Designing a minibinder against a 2'-5' RNA ligase family protein

The target is a 2'-5' RNA ligase family protein from Actinomycetes.

Target sequence: MTSGDSTTSRDAVIGVAIPVPEPWGEYLRQLRVDYGDTRARHIPTHITLLPPTTTTSAALDGVRAHLSEVAARHTPFEAILRGTGTFRPVSDVVYVQVAQGVASCEQLERDVRSGPLERELSFPYHPHVTLAHDLPQRVLDQVFADLTGFSCTFQVEAFRLYGHRGDELWSPLQDFPMGAAER

Starting binder sequence: MTALEFLKEFLERSLEQMPYASEESKRKFRELVKEKLSGVTEEELEENLPEILREIKDIAKEEGFEFFYDNSEQLGAFYLYLSRYIEEERERRR

In silico complex, binder last:
């Protein structure tokens, strides 16, 4: 039965991100949930490369091919997440800083944002890992303080394409290993 | 490019890339933001940056956008960038 909204069913909203690997990914995700950011139950810990972006279902094969080519041009690199930052007072967000690997994240983001995903940015890309948003100020202060001494080191070996339905549902669609694609 | 020009460019770019907003809501947002920024000088922006950005965020919320500052991260990151840009421009003027 096809009684749904047929005129908008061909749009897709996608995103691209570096997943933070285990054990750090689940540790940070569970912390987000424990502090009360329950919208994050199904949002894996990540560094965004492409925020939610409208495309069409018909364009997805081309997007996947593009991302494979991008991944093939990049080699794995070391990232260090260390310390906290905040977008307050403008946005009620606390995040973990990318202390090492920033340039590599920037180069990867620029390549992802090319070809079928070409777009201009009005300001430079800022890699980070969100820990909390839209929580009471006292909770944001607690997250900021509690994780200011946090540090972890990992290899970035892949990035992931996600489908989005609203901002609360992240559906992994495909992983793109870096330096792995060949001919 | 002035800080106010960066702000206006950022807002327009954000609307062009908004995944769930109707064209009607975008048009109304542009009108309200244009009115909010009418007569704002570079000095007023520099002195009142977080307040002006929060007011713009409130306009977006009132217009019922699928929050075009999803997770509040893009506006927050822009705030950090624009604050730094303003400080660097002050250094050049001295």
């Amino acid at each position: 039965m096809t009684s749904g909204d047929s005129t908008t069913s061909r749009d897709a909203v996608i995103g691209v991100a570096i997943p933070v690997p285990e054990p750090w990914g689940e540790y940070l995700r569970q912390l987000r949930v424990d502090y009360g950011d329950t919208r994050a139950r199904h949002i894996p810990t990540h560094i965004t490369l492409l925020p939610p972006t409208t495309t069409t279902s018909a364009a997805l094969d081309g997007v996947r091919a593009h991302l494979s080519e991008v991944a093939a041009r990049h080699t794995p690199f070391e990232a260090i997440l260390r310390g906290t930052g905040t977008f307050r007072p403008v946005s009620d967000v606390v995040y973990v800083q990318v202390a090492q690997g920033v340039a590599s994240c920037e180069q990867l983001e620029r390549d992802v944002r090319s070809g079928p995903l070409e777009r201009e940015l009005s300001f430079p890309y800022h890699p980070h890992v969100t820990l909390a948003h839209d929580l009471p100020q006292r909770v944001l202060d607690q997250v900021f303080a509690d994780l200011t001494g946090f540090s972890c080191t990992f290899q970035v070996e892949a990035f992931r394409l996600y489908g989005h339905r609203g901002d609360e549902l992240w559906s992994p669609l495909q992983d793109f290993p870096m330096g792995a694609a060949e001919r | 490019m002035t800080a106010l020009e960066f702000l206006k460019e950022f807002l327009e770019r954000s609307l062009e890339q908004m995944p769930y907003a109707s064209e009607e809501s975008k048009r109304k947002f542009r009108e309200l933001v244009k009115e909010k920024l009418s007569g704002v000088t570079e000095e007023e922006l520099e002195e009142n940056l977080p307040e002006i950005l929060r007011e713009i965020k409130d306009i977006a919320k009132e217009e019922g956008f699928e929050f075009f500052y999803d997770n509040s991260e893009q506006l927050g990151a822009f705030y950090l960038y624009l604050s730094r840009y303003i400080e660097e421009e002050r250094e050049r003027r001295r």

All structures and effects of sequence changes described here are computed predictions, not measurements.

1. The first variant puts leucine in place of Phe78, a residue in the binder's fourth helix that rests against the target's Phe123. This binder is predicted to engage the target less tightly than the starting design, which remains the reference, meaning the best design so far. Leu78 still reaches Phe123, so the likely difference is the quality of the contact: leucine is hydrophobic, but offers no flat ring to the target's aromatic side chain.

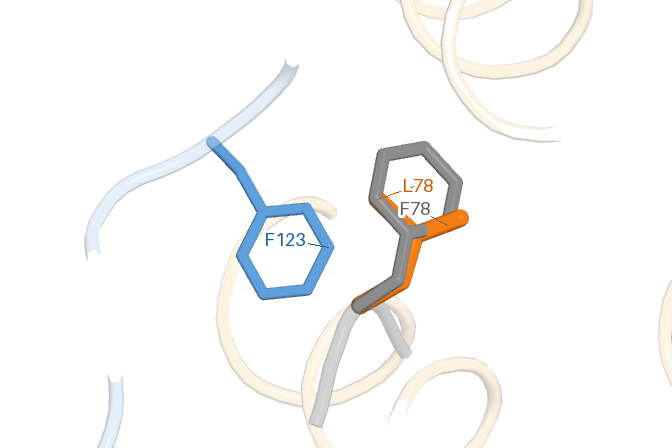
Leucine in place of Phe78 beside the target's Phe123, with the old side chain in gray, the new one in orange and the target in blue. These views use one predicted model apiece and draw its polar contacts as dashes; the description keeps to bonds found in a majority of the models.

2. Next comes tyrosine in place of Ala77, whose methyl group sits against the target's Phe87 and Phe123 from the same helix. When this replacement is applied, binding is expected to weaken, and the reference stands. Tyr77 keeps both partners and also meets the target's His126. An added contact need not be a gain, and the large ring may crowd a space that suits alanine.

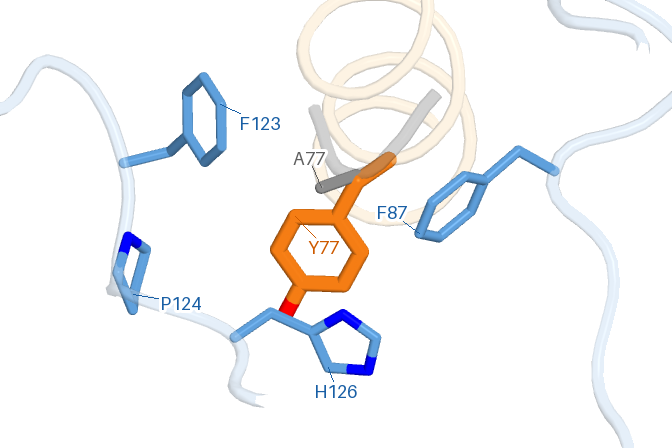
Tyrosine in place of Ala77, with the target's Phe87, Phe123, Pro124 and His126.

3. This variant has methionine in place of Phe78, the binder's ring beside the target's Phe123. With methionine engineered in, the target is predicted to find the binder a looser partner, so phenylalanine stays. Met78 touches Phe123, as leucine does, which suggests that even a flexible hydrophobic chain cannot reproduce the fit of the ring.

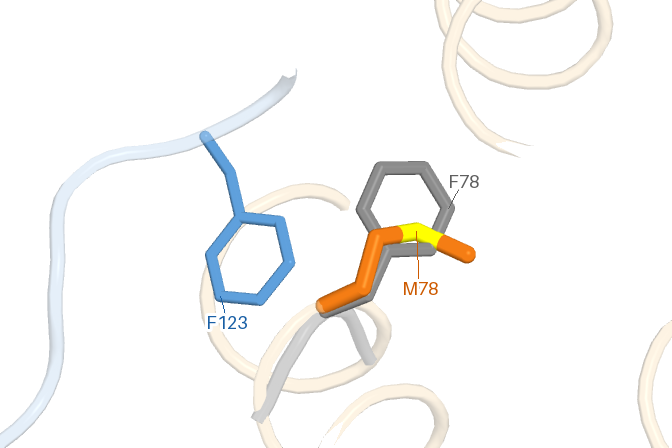
Methionine in place of Phe78, next to the target's Phe123.

4. In the binder's second helix, serine goes in place of Gly39, which has no consistent contact with the target. The prediction marks this replacement as affinity-enhancing, and the variant becomes the reference. Ser39 forms no lasting contact either, although elsewhere the binder's Pro19 now meets the target's Pro52. Serine restricts the backbone more than glycine does and might steady the fold, but the contacts offer no direct explanation.

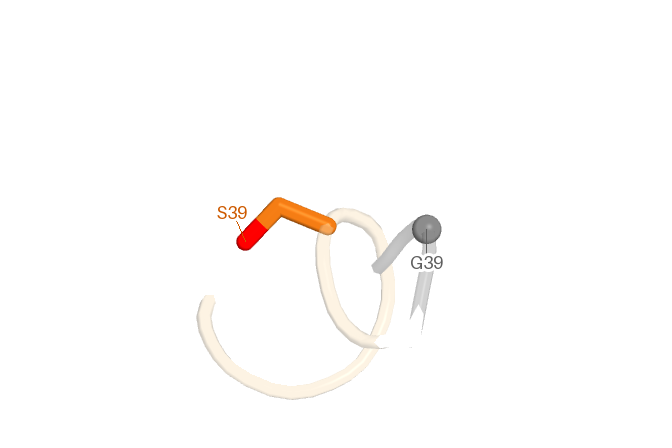
Serine in place of Gly39, with no target residue near enough to draw.

5. Arginine goes in place of Tyr20, a binder loop residue that lies against the target's Val13 and Gly166 and hydrogen bonds to the Gly166 backbone. Here the replacement keeps predicted binding about steady, and it is not carried forward. Arg20 only grazes those residues, and the binder's Glu73 loses contact with the target's Val93. The tyrosine's interactions apparently contribute little, or arginine compensates in a way the contacts do not show.

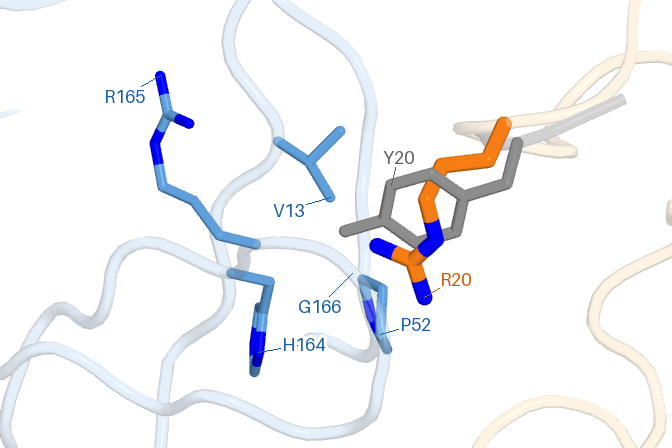
Arginine in place of Tyr20, with the target's Val13, Pro52, His164, Arg165 and Gly166.

6. In the binder's first helix, asparagine goes in place of Glu9, which just brushes the target's Ser122. Following this replacement, the modelled complex is about equally stable, and the reference keeps glutamate. Asn9 has the same marginal contact with Ser122. Shortening the side chain and removing its charge probably matter little this far out on the rim.

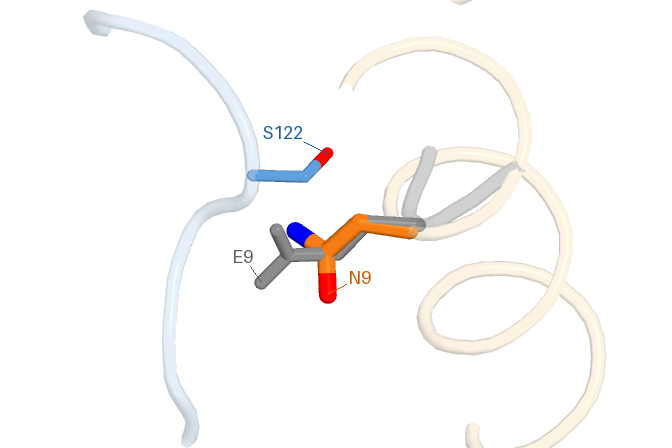
Asparagine in place of Glu9, near the target's Ser122.

7. Valine goes in place of Leu53, which leans on the target's Val90 from the binder's third helix. The binder bearing valine is predicted to engage the target less tightly than the reference does, and is set aside. Val53 still touches Val90, while the binder's Tyr20 no longer nestles against the target's Val13 and Gly166. Valine is shorter and less comfortable in a helix, so it may fit Val90 less snugly or shift how the binder sits.

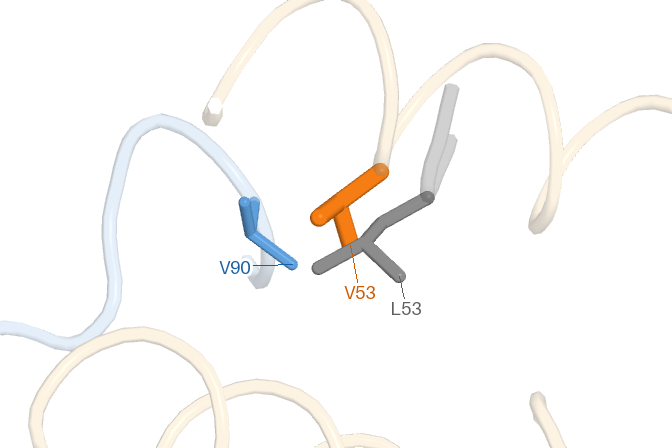
Valine in place of Leu53, beside the target's Val90.

8. Back in the binder's fourth helix, leucine goes in place of Tyr79, which covers the target's Pro89 and Val90. When this replacement is applied, binding is expected to weaken sharply, so tyrosine stays. Leu79 retains Val90 but loses Pro89, and the hydrogen bond from the binder's Gln17 to the target's Arg119 also disappears. Aromatic rings often stack well on proline, and leucine probably lacks the breadth to span this target loop.

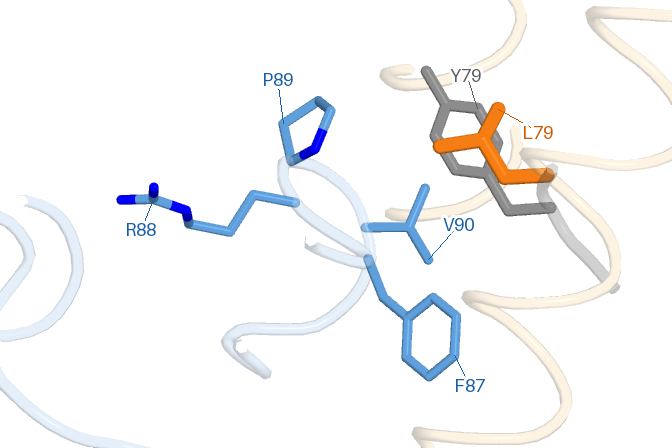
Leucine in place of Tyr79, with the target's Phe87, Arg88, Pro89 and Val90.

9. This variant carries aspartate in place of Ser72, whose backbone, early in the binder's fourth helix, hydrogen bonds to the target's Ser91. With aspartate built in, the target is predicted to find the binder a tighter partner, and Asp72 joins Ser39 in the reference. It preserves the backbone bond, adds hydrogen bonds to the target's Ser91 and His133, and settles against His133. These polar links plausibly outweigh the like charge of the target's nearby Asp134. Other shifts may contribute: the binder's Tyr20 gains the target's His164 and Arg165, while the binder's Phe10, Pro19 and Arg54 give up some contact.

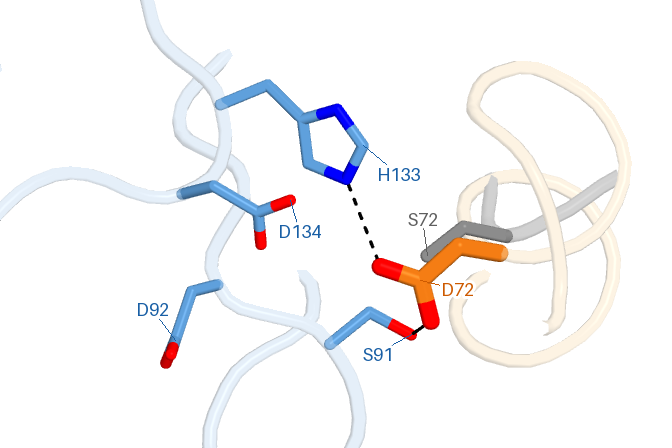
Aspartate in place of Ser72, with the target's Ser91, Asp92, His133 and Asp134.

10. Isoleucine now goes in place of the binder's Phe78, again opposite the target's Phe123. The prediction marks this replacement as strongly affinity-reducing, and the reference is unchanged. Ile78 remains against Phe123, but the binder's Tyr20 loses its hydrogen bonds to the target backbone at His164 and Gly166, along with its contact with Arg165. The missing ring is again the likely cause, though the local contact does not explain why the drop is so large.

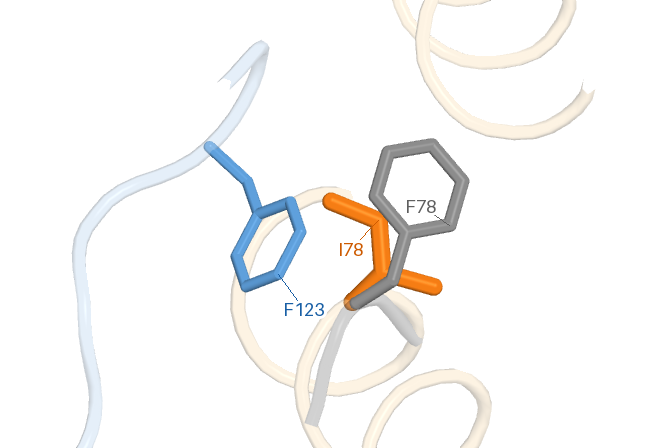
Isoleucine in place of Phe78, facing the target's Phe123.

11. Proline goes in place of Glu73, which reaches from the binder's fourth helix to hydrogen bond with the target's His128 and Thr130. Here the replacement lowers predicted binding and is dropped. Pro73 touches the target's Phe87 but makes neither bond, and contacts elsewhere show both gains and losses. Removing glutamate's polar interactions probably accounts for the result, and proline may also strain the helix.

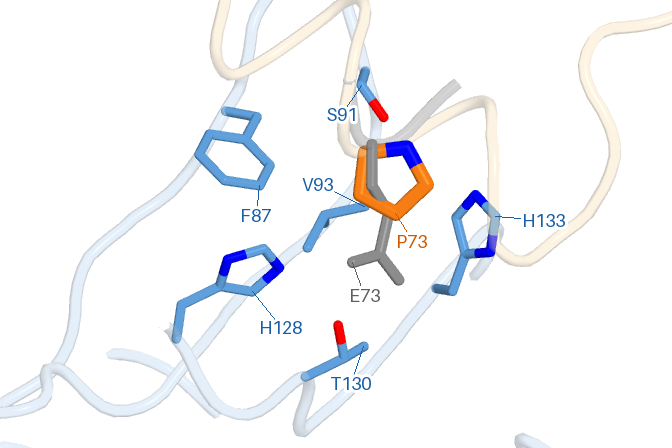
Proline in place of Glu73, with target residues including Phe87, His128 and Thr130.

12. Farther along that helix, lysine goes in place of Tyr81, which lies against the target's Phe123 and Pro124. Following this replacement, the modelled complex is far less stable, and the reference keeps tyrosine. Lys81 touches the target's Phe123 and His126 but loses Pro124, and the binder's Arg13 and Tyr20 shed contacts too. A slender, charged chain seems a poor substitute for a ring on this nonpolar patch.

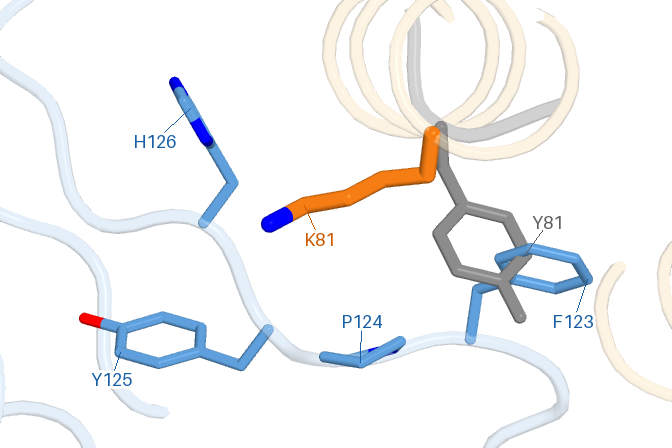
Lysine in place of Tyr81, with the target's Phe123, Pro124, Tyr125 and His126.

13. Phenylalanine goes in place of Leu75, which meets the target's Val90 from the binder's fourth helix. The binder bearing it is predicted to engage the target about as tightly as the reference does, so leucine is retained. Phe75 only skims the target's Val90 and Ser91. Elsewhere, the binder's Phe68 and Tyr69 pick up the target's Asp167, and its Pro19 regains the target's Pro52. These gains may offset a looser local fit.

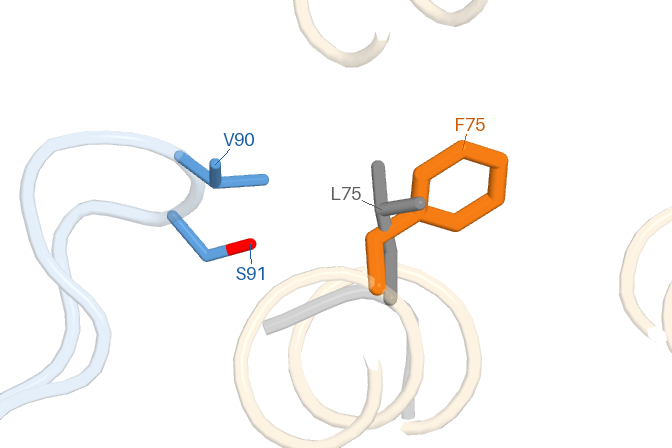
Phenylalanine in place of Leu75, near the target's Val90 and Ser91.

14. Near the start of the same helix, phenylalanine goes in place of Asn71, which has no persistent target contact. When this replacement is applied, binding is expected to strengthen, and the variant becomes the reference. Phe71 has no regular partner on the target either. The binder's Phe10 now touches the target's Ser122, its Arg13 trades a simple contact with that serine for a hydrogen bond, and its Pro19 meets the target's Pro52, while its Tyr20 stops hydrogen bonding to the target's His164. The benefit is presumably indirect, and these shifts do not establish its cause.

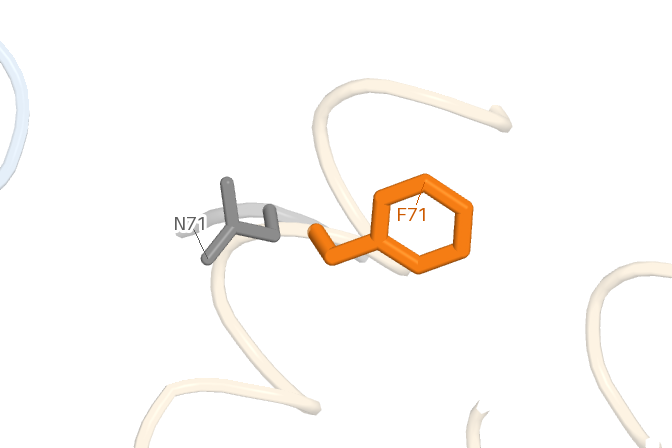
Phenylalanine in place of Asn71, with no target residue close enough to show.

15. Valine goes in place of Phe78, the binder residue lying against the target's Phe123. With valine engineered in, the target is predicted to find the binder a looser partner, and the reference holds. Val78 still contacts Phe123, but the binder's Arg13 loses its hydrogen bond to the target's Ser122. Together with leucine, methionine and isoleucine, this suggests that position 78 needs the size and shape of a ring as well as hydrophobicity.

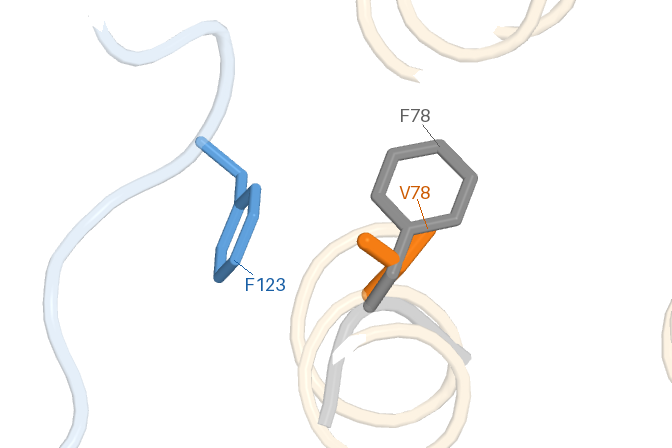
Valine in place of Phe78, beside the target's Phe123.

The best design overall is variant 14, with serine in place of Gly39, phenylalanine in place of Asn71 and aspartate in place of Ser72. It is predicted to bind far better than the starting design, and its interface is modelled with confidence.

Final binder sequence: MTALEFLKEFLERSLEQMPYASEESKRKFRELVKEKLSSVTEEELEENLPEILREIKDIAKEEGFEFFYDFDEQLGAFYLYLSRYIEEERERRR

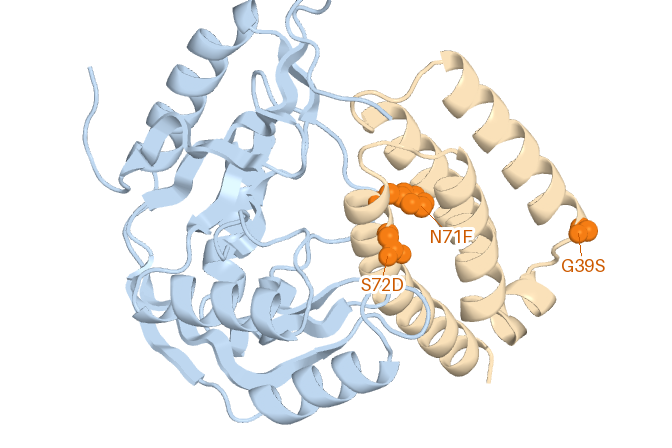
The whole final complex, with the target in pale blue, the binder in pale orange and the side chains that differ from the start as orange spheres.

Against this target, the predictions favor a binder whose fourth helix presents aromatic rings to nonpolar loop surfaces. The binder's Phe78 and Tyr81 meet the target's Phe123, with Tyr81 extending to Pro124, while the binder's Tyr79 covers the target's Pro89 and Val90. Alongside those rings, they favor a small alanine at binder position 77, against the target's Phe87 and Phe123, and leucine over valine at position 53, against Val90.

They also favor acidic hydrogen bond partners early in that helix: Asp72 for the target's Ser91 and His133, and Glu73 for its His128 and Thr130. The binder's Ser39 and Phe71 are worth keeping, though their predicted benefits appear indirect. Binder positions 9, 20 and 75 each tolerate the one replacement tried, without improving.

The changes to avoid, on these predictions, are trading the rings at binder positions 78, 79 and 81 for nonaromatic side chains, putting a bulky ring at 77, shortening Leu53 and giving up Glu73 for proline.